# Substitutions in a minibinder against segregation and condensation protein B

Target, segregation and condensation protein B from Bacteria candidate phyla: MERIIPQVEAILFSSSEPIGKDELAKALGIEKTLLMQVIEYLREKYSSSDSGIMIIEVASGYQLVTKPQFSEVLEQFFGNRKAPRLSTPALETLAIIAYKQPITKQEVEEIRGVNCDGVFKTLLDRELIMKRGNADLPGKPSLYHTTKKFLSYFKISSLKELPAIDDITTEKPSQEELFENKDQ

Starting binder, 70 residues: SEEARKRLEAKVKRGMDRFEAMLEEIEEEEENGEGDPADRERRVQLAEFAYFFFSVVYRYQLRRLRRQEQ

Structure prediction before any mutation:
């Protein structure tokens, strides 16, 4: 236990993302019950008013963050250099992917009615979406999915926590809609 | 047709009313001092996210209807 505590702290400190409980336990070669004991020890250690950091638990893992009471001083020191909010086009694109995944970029573009190269780059760079597999369509285009980081962004444990949407969500563009000129 | 468009608009209105009801419930909780503020903020963010999806799909379906009428 005493040898594991600094290892867990170092791993959490080095990561900008939540680290899964199973992933962390496996990497350290320990049982999840021992990992939980180490986390509780670190939480108590950080609960002191002398500490500026804390551990939060997202449903799938742990993350080391600054305490909320210091948000003002951090904002003043760094200015407004927080990660920028997603633009409306990025949120629209992300929503289509979240509700209709697996989906191709071309299918998303047809639903939005505009080119999505820029917003796809943004979402990929932020690791909110990922490529996984290929569609059975001409050219075998990549299929896109949301990620674990997407779940952390919305502070949900699974996609089932997204608000339910009626039948309007089930229809994707047909192959004809994707590949024919519709404005002749 | 105007009939198909009116049906789509009614469907969109029902969806919008549902999201507005979700936001009103959260606002009532805030006024009553109920629950955790972070949880309320999360639920607002999720409702707005669903609203974005619904809005973009509505515009897509409306474009499809216009194409069929031409």

The site combines a largely nonpolar helical surface (including Leu91, Ala95, Ile96, Tyr99, Phe150 and Phe154) with a loop running through Pro163, Ile165 and Ile168. Acidic target residues, among them Glu92, Glu110 and Glu177, lie around it. The binder makes most of its contacts through its second helix, while its first helix meets the loop.

All structures, and all gains or losses in binding, are computed rather than measured. Each trial is compared with the parent sequence, meaning the best design up to that point.

## Trial 1: F53V

Assuming the binder acquires F53V, the complex is predicted to be much less stable. Phe53, on the second helix, reaches the target's Ala95, Ile96, Tyr99, Lys100, Ile165 and Thr169, linking the helical surface to the loop. Valine keeps only Ala95, Tyr99 and Ile165. It is probably too short to fill the space, and new contacts from the binder's Val56 do not compensate.

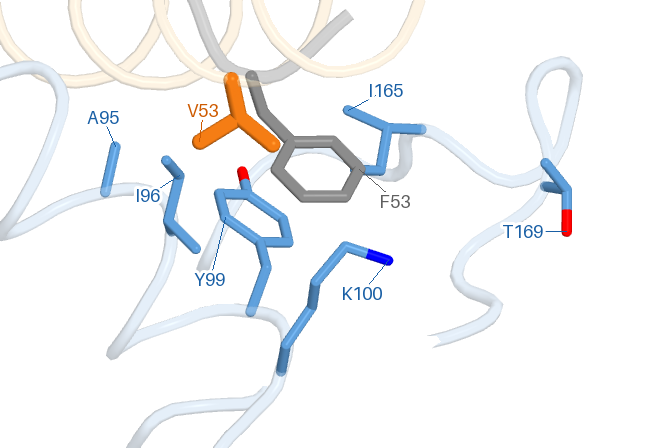
F53V near target Ala95, Ile96, Tyr99 and Ile165, with the old side chain in gray, the new one in orange and target residues in blue. These views use one predicted model apiece and draw its polar contacts as dashes; the text follows the consensus of the predictions, so the two can differ.

## Trial 2: F53L

The F53L variant is predicted to bind less avidly than the parent sequence. Leucine retains Ile96 as well as the contacts valine makes, but still misses the target's Lys100 and Thr169. The milder penalty suggests that nonpolar bulk helps here, with leucine only partly replacing the ring. The parent stays unchanged.

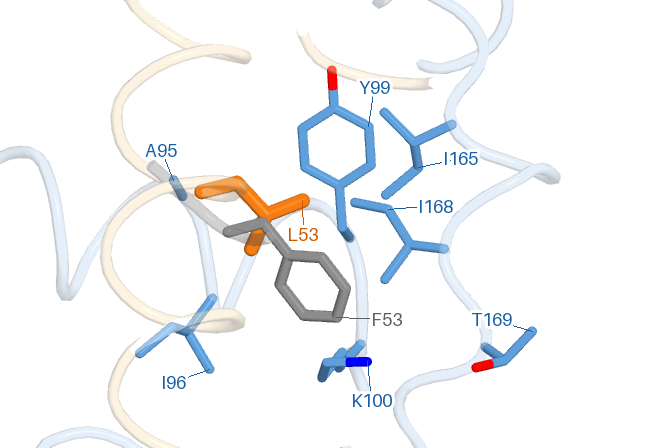
F53L among target Ala95, Ile96, Tyr99, Lys100 and Ile165.

## Trial 3: K11A

Swap in K11A and the model predicts a stronger binder. Lys11, on the first helix, only grazes the target's Asp167 and Ile168, whereas alanine rests against Ile168. The binder's Arg18 gains a salt bridge to Asp167, Val57 gains target Thr170, and Phe53 trades Thr169 for Thr170. A small side chain may let the loop settle closer. K11A is carried forward.

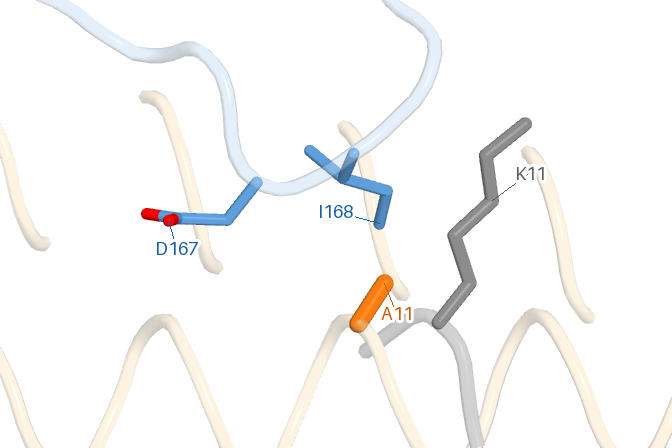
K11A beside target Asp167 and Ile168.

## Trial 4: G35I and D36S

With G35I and D36S, interaction with the target is predicted to be disfavoured. Both lie in the binder's connecting loop. Position 35 has no persistent target contact in either form, and serine loses the marginal approach of Asp36 to target Pro68. Farther away, the binder's Leu8, Arg18 and Phe19 lose contacts with the target loop, although Arg14 gains a salt bridge. Replacing a flexible glycine may strain the turn, but the effects of the two changes cannot be separated. Neither is kept.

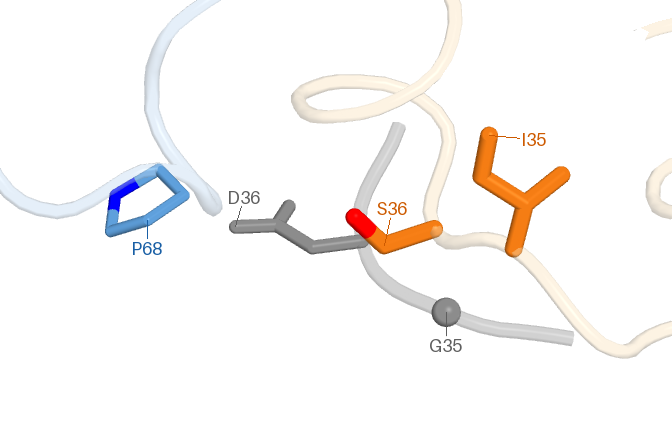
G35I and D36S, shown with target Pro68.

## Trial 5: R5F and A11R

If the binder acquires R5F and A11R, the modelled complex becomes less stable. Position 5, on the first helix, stays clear of the target. Arg11 only brushes the target's Ile168, and the salt bridge from binder Arg18 to Asp167 disappears. This resembles the earlier state with Lys11 and fits a preference for a small residue, though R5F may contribute. The parent keeps Arg5 and Ala11.

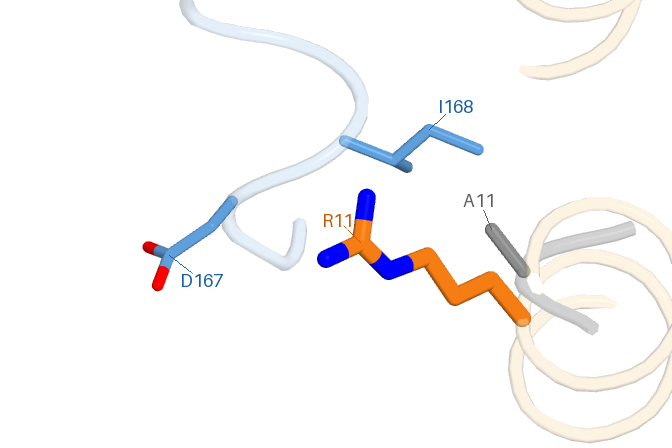
A11R beside target Asp167 and Ile168.

## Trial 6: V56I

The V56I variant is expected to bind far less avidly than the parent sequence. Val56, on the second helix, sits against the target's Ile96 and Arg112. Isoleucine keeps Ile96 but exchanges Arg112 for Glu92, and the binder's Gln61 loses its hydrogen bond to the backbone of target Thr169. So large a penalty for one added carbon suggests a tight space. Val56 is retained.

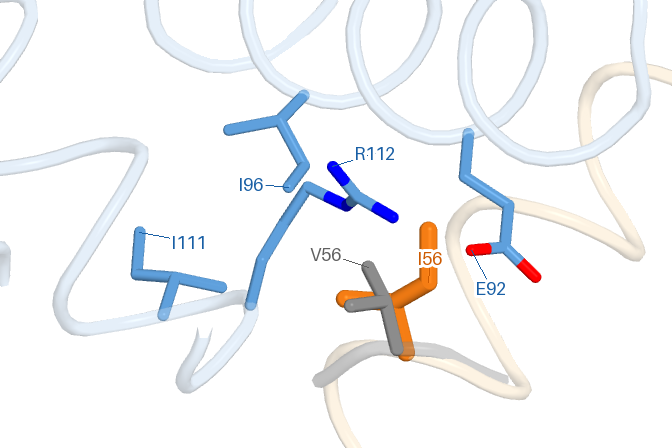
V56I among target Glu92, Ile96, Ile111 and Arg112.

## Trial 7: V12L and A47V

Introducing V12L and A47V yields a binder predicted to be stronger. Neither position 12, on the first helix, nor position 47, on the second, contacts the target consistently before or after, so the interface contacts do not explain the gain. The larger nonpolar side chains might improve packing within the binder. Both substitutions join the parent sequence, and neither can be credited alone.

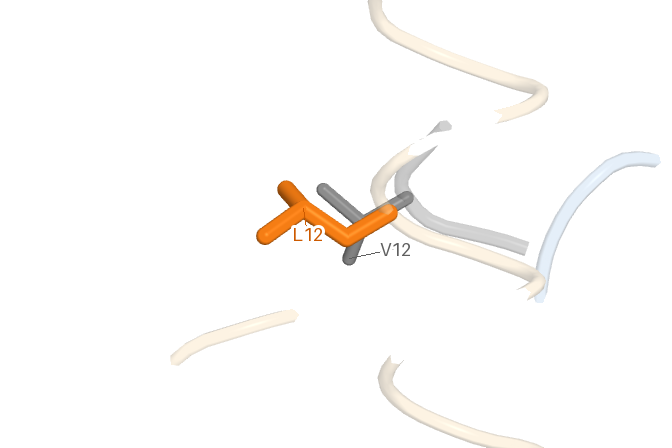
V12L, with no target residue near enough to be drawn.

## Trial 8: F49Y and F53G

Under F49Y and F53G, the computed interaction is strongly disfavoured. In the parent, Phe49 on the second helix occupies a hydrophobic pocket formed by the target's Leu94, Ala95, Ala98, Tyr99, Phe150, Phe154 and Leu162. Tyrosine would bring a hydroxyl into it, while glycine removes the side chain at 53 altogether. The variant cannot be placed reliably on the target and is dropped. Given the earlier results at 53, glycine alone could account for this.

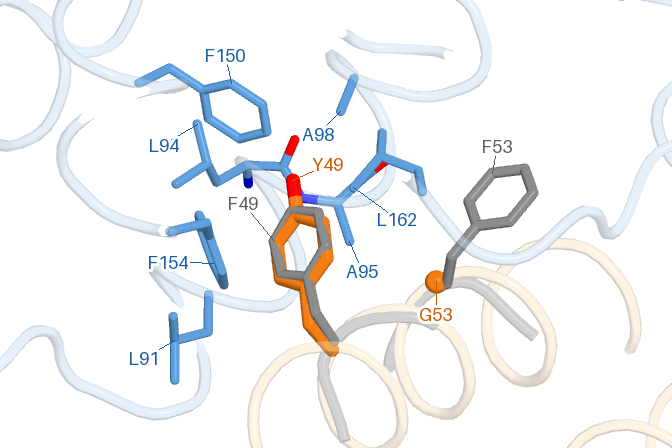
F49Y and F53G with target Leu94, Ala95, Phe150, Phe154 and Leu162.

## Trial 9: L46A

Should the binder acquire L46A, the complex is expected to be far less stable. Leu46, a helical turn from Phe49, covers the target's Phe154 and Ile156. With alanine, no dependable binding arrangement emerges. The methyl group presumably cannot cover this nonpolar patch, so even a residue with few partners can matter greatly. Leu46 stays.

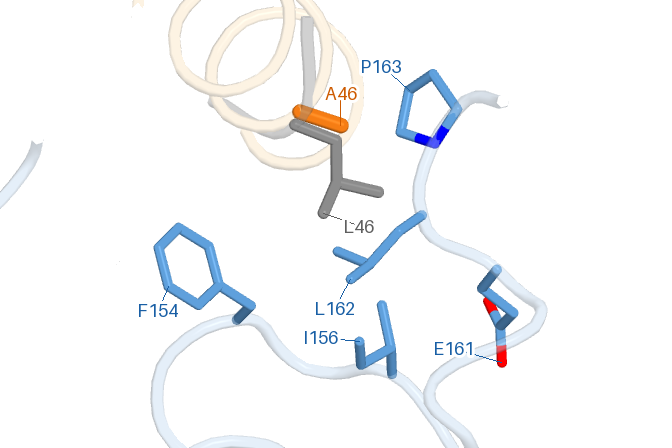
L46A, overlaid on the parent's pose, near target Phe154, Ile156 and Pro163.

## Trial 10: F52T and F53T

The variant with F52T and F53T is predicted to bind much less avidly than the parent sequence. Phe52, on the second helix, lies against the target's Thr88, Leu91 and Glu92, of which threonine keeps only Glu92. Thr53 is reduced to the same partners as the similarly shaped valine. Lost nonpolar coverage is a plausible cause, although the share due to position 52 is unknown. Both phenylalanines are retained.

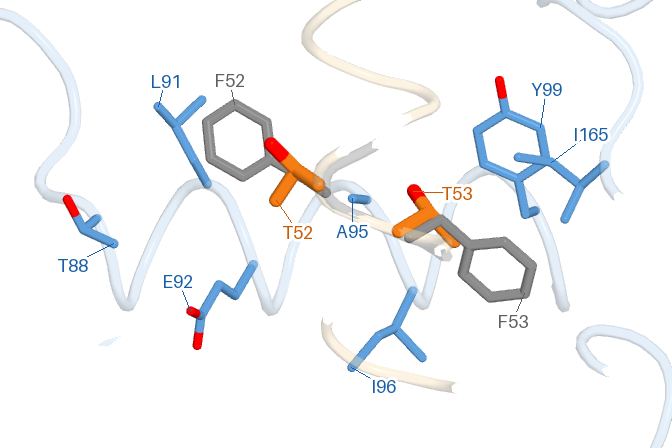
F52T and F53T with target Thr88, Leu91, Glu92, Ala95, Tyr99 and Ile165.

## Trial 11: G15S and F49D

Swap in G15S and F49D and predicted binding ends up far weaker. Gly15, on the first helix, makes only glancing contact with the target's Asp167, whereas Phe49 fills the hydrophobic pocket. The variant has no trustworthy placement on the target. Burying a charged aspartate is the likelier problem, but an effect of serine cannot be excluded. Neither is adopted.

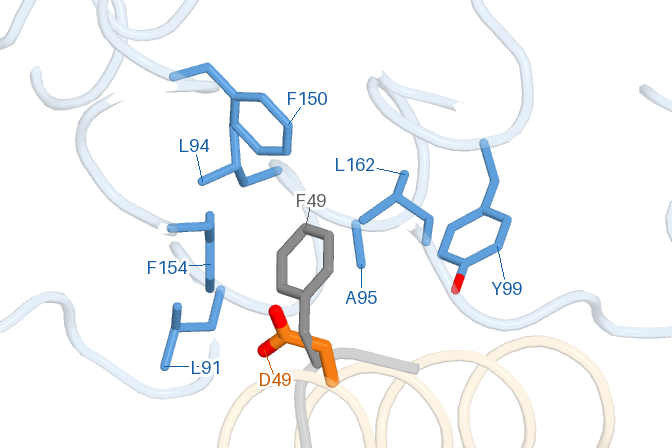
F49D, overlaid on the parent's pose, among target Leu94, Tyr99, Phe150, Phe154 and Leu162.

## Trial 12: R59N

Under R59N, interaction with the target is expected to be disfavoured. Arg59, on the second helix, forms a salt bridge with the target's Glu92. The shorter, neutral asparagine makes no lasting contact, and the binder's Arg14, Val57 and Tyr58 also lose contacts with the target loop. The charge pair appears useful, and Arg59 stays.

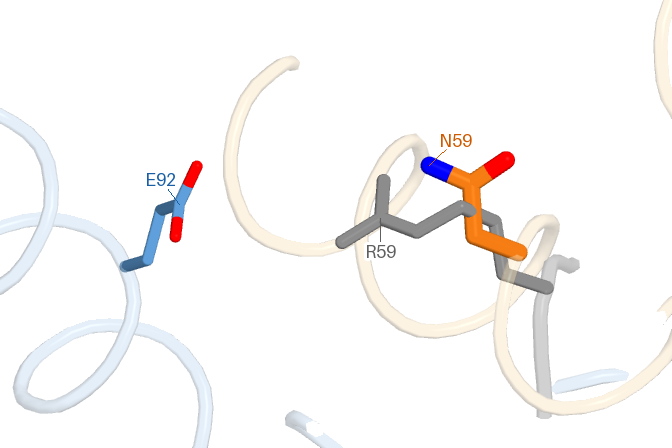
R59N beside target Glu92.

## Trial 13: F19S and F53R

Assuming the binder acquires F19S and F53R, the modelled complex is much less stable. Phe19, on the first helix, and Phe53 both touch the target's Ile165. Serine removes one ring, while arginine replaces the other with a positive charge in mostly nonpolar surroundings near target Lys100. Either could explain why the variant's position on the target is uncertain. The parent is unchanged.

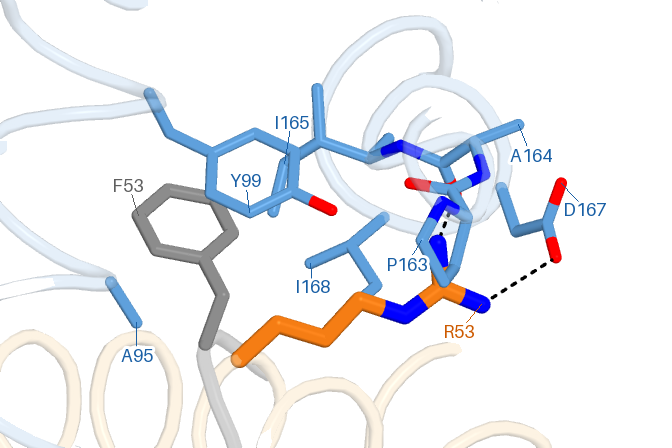
F53R near target Ala95, Tyr99, Ile165 and Ile168.

## Trial 14: F53Y and R64K

The variant with F53Y and R64K is predicted to bind less avidly than the parent sequence. Tyr53 preserves the phenylalanine's contacts except target Thr170. Lys64, late in the second helix, keeps the salt bridge to target Glu177 but loses arginine's close packing against it. The binder's Leu8, Arg14 and Arg18 also lose contacts with the target loop. The added hydroxyl may displace that loop, though lysine could share responsibility. Neither is kept.

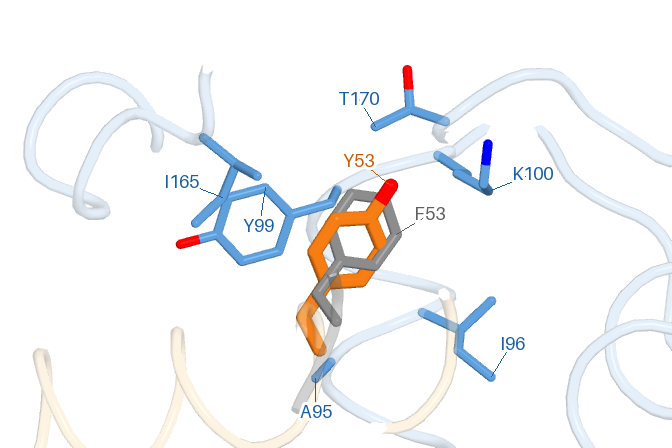
F53Y among target Ala95, Ile96, Tyr99, Lys100, Ile165 and Thr170.

## Trial 15: R42Y and A50L

With R42Y and A50L swapped into the second helix, the binder is predicted to be much weaker. Tyr42 still touches the target's Lys155 but cannot form arginine's salt bridge with Glu161. Leu50 meets target Pro163, as alanine does, while Leu8, Arg14 and Arg18 again lose contacts with the target loop. The lost charge pair, crowding at Pro163, or both may be responsible. The pair is not adopted.

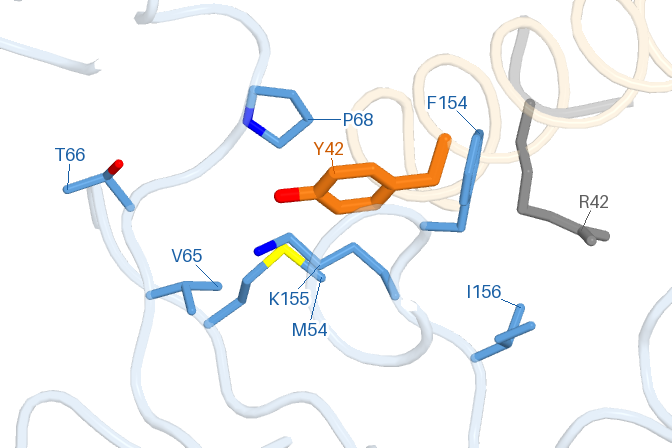
R42Y near target Phe154, Lys155 and Ile156.

## The final design

The best design carries K11A, V12L and A47V and is predicted to bind far better than the starting sequence, with a confidently modelled interface.

Final binder: SEEARKRLEAALKRGMDRFEAMLEEIEEEEENGEGDPADRERRVQLVEFAYFFFSVVYRYQLRRLRRQEQ

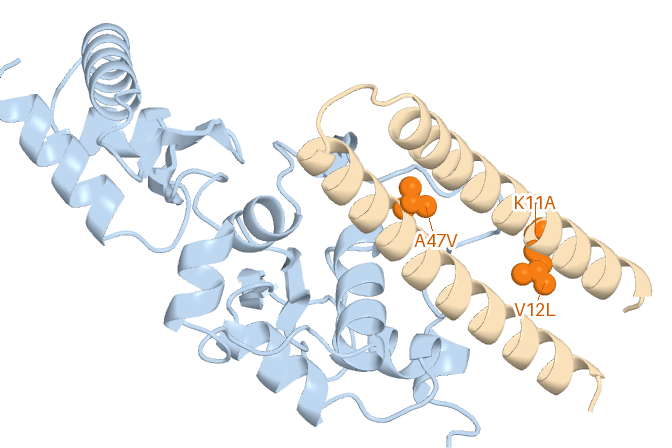
The final complex, with the target in pale blue, the binder in pale orange and side chains that differ from the start as orange spheres.

## What the target wants from a binder

The predictions favour a hydrophobic face on the binder's second helix, closely matched to the target in size. Single substitutions support phenylalanine at 53, leucine at 46 and valine at 56. Phe49, Phe52 and Phe19 also cover nonpolar target surface, though they were changed only alongside other residues.

Around this core, the models favour positive side chains opposite target glutamates, most clearly Arg59 with Glu92. Arg42 with Glu161 and Arg64 with Glu177 fit the same pattern on less direct evidence. On the first helix, alanine is preferred at 11, beside target Ile168. Leu12 and Val47 help as a pair, away from the interface.

The changes to avoid, on these predictions, are shrinking residues 46 or 53, enlarging residue 56 and removing the charge at 59. The paired trials also caution against polar or charged groups in the core, a long basic residue at 11, added bulk at 50 and altering the Gly35–Asp36 turn.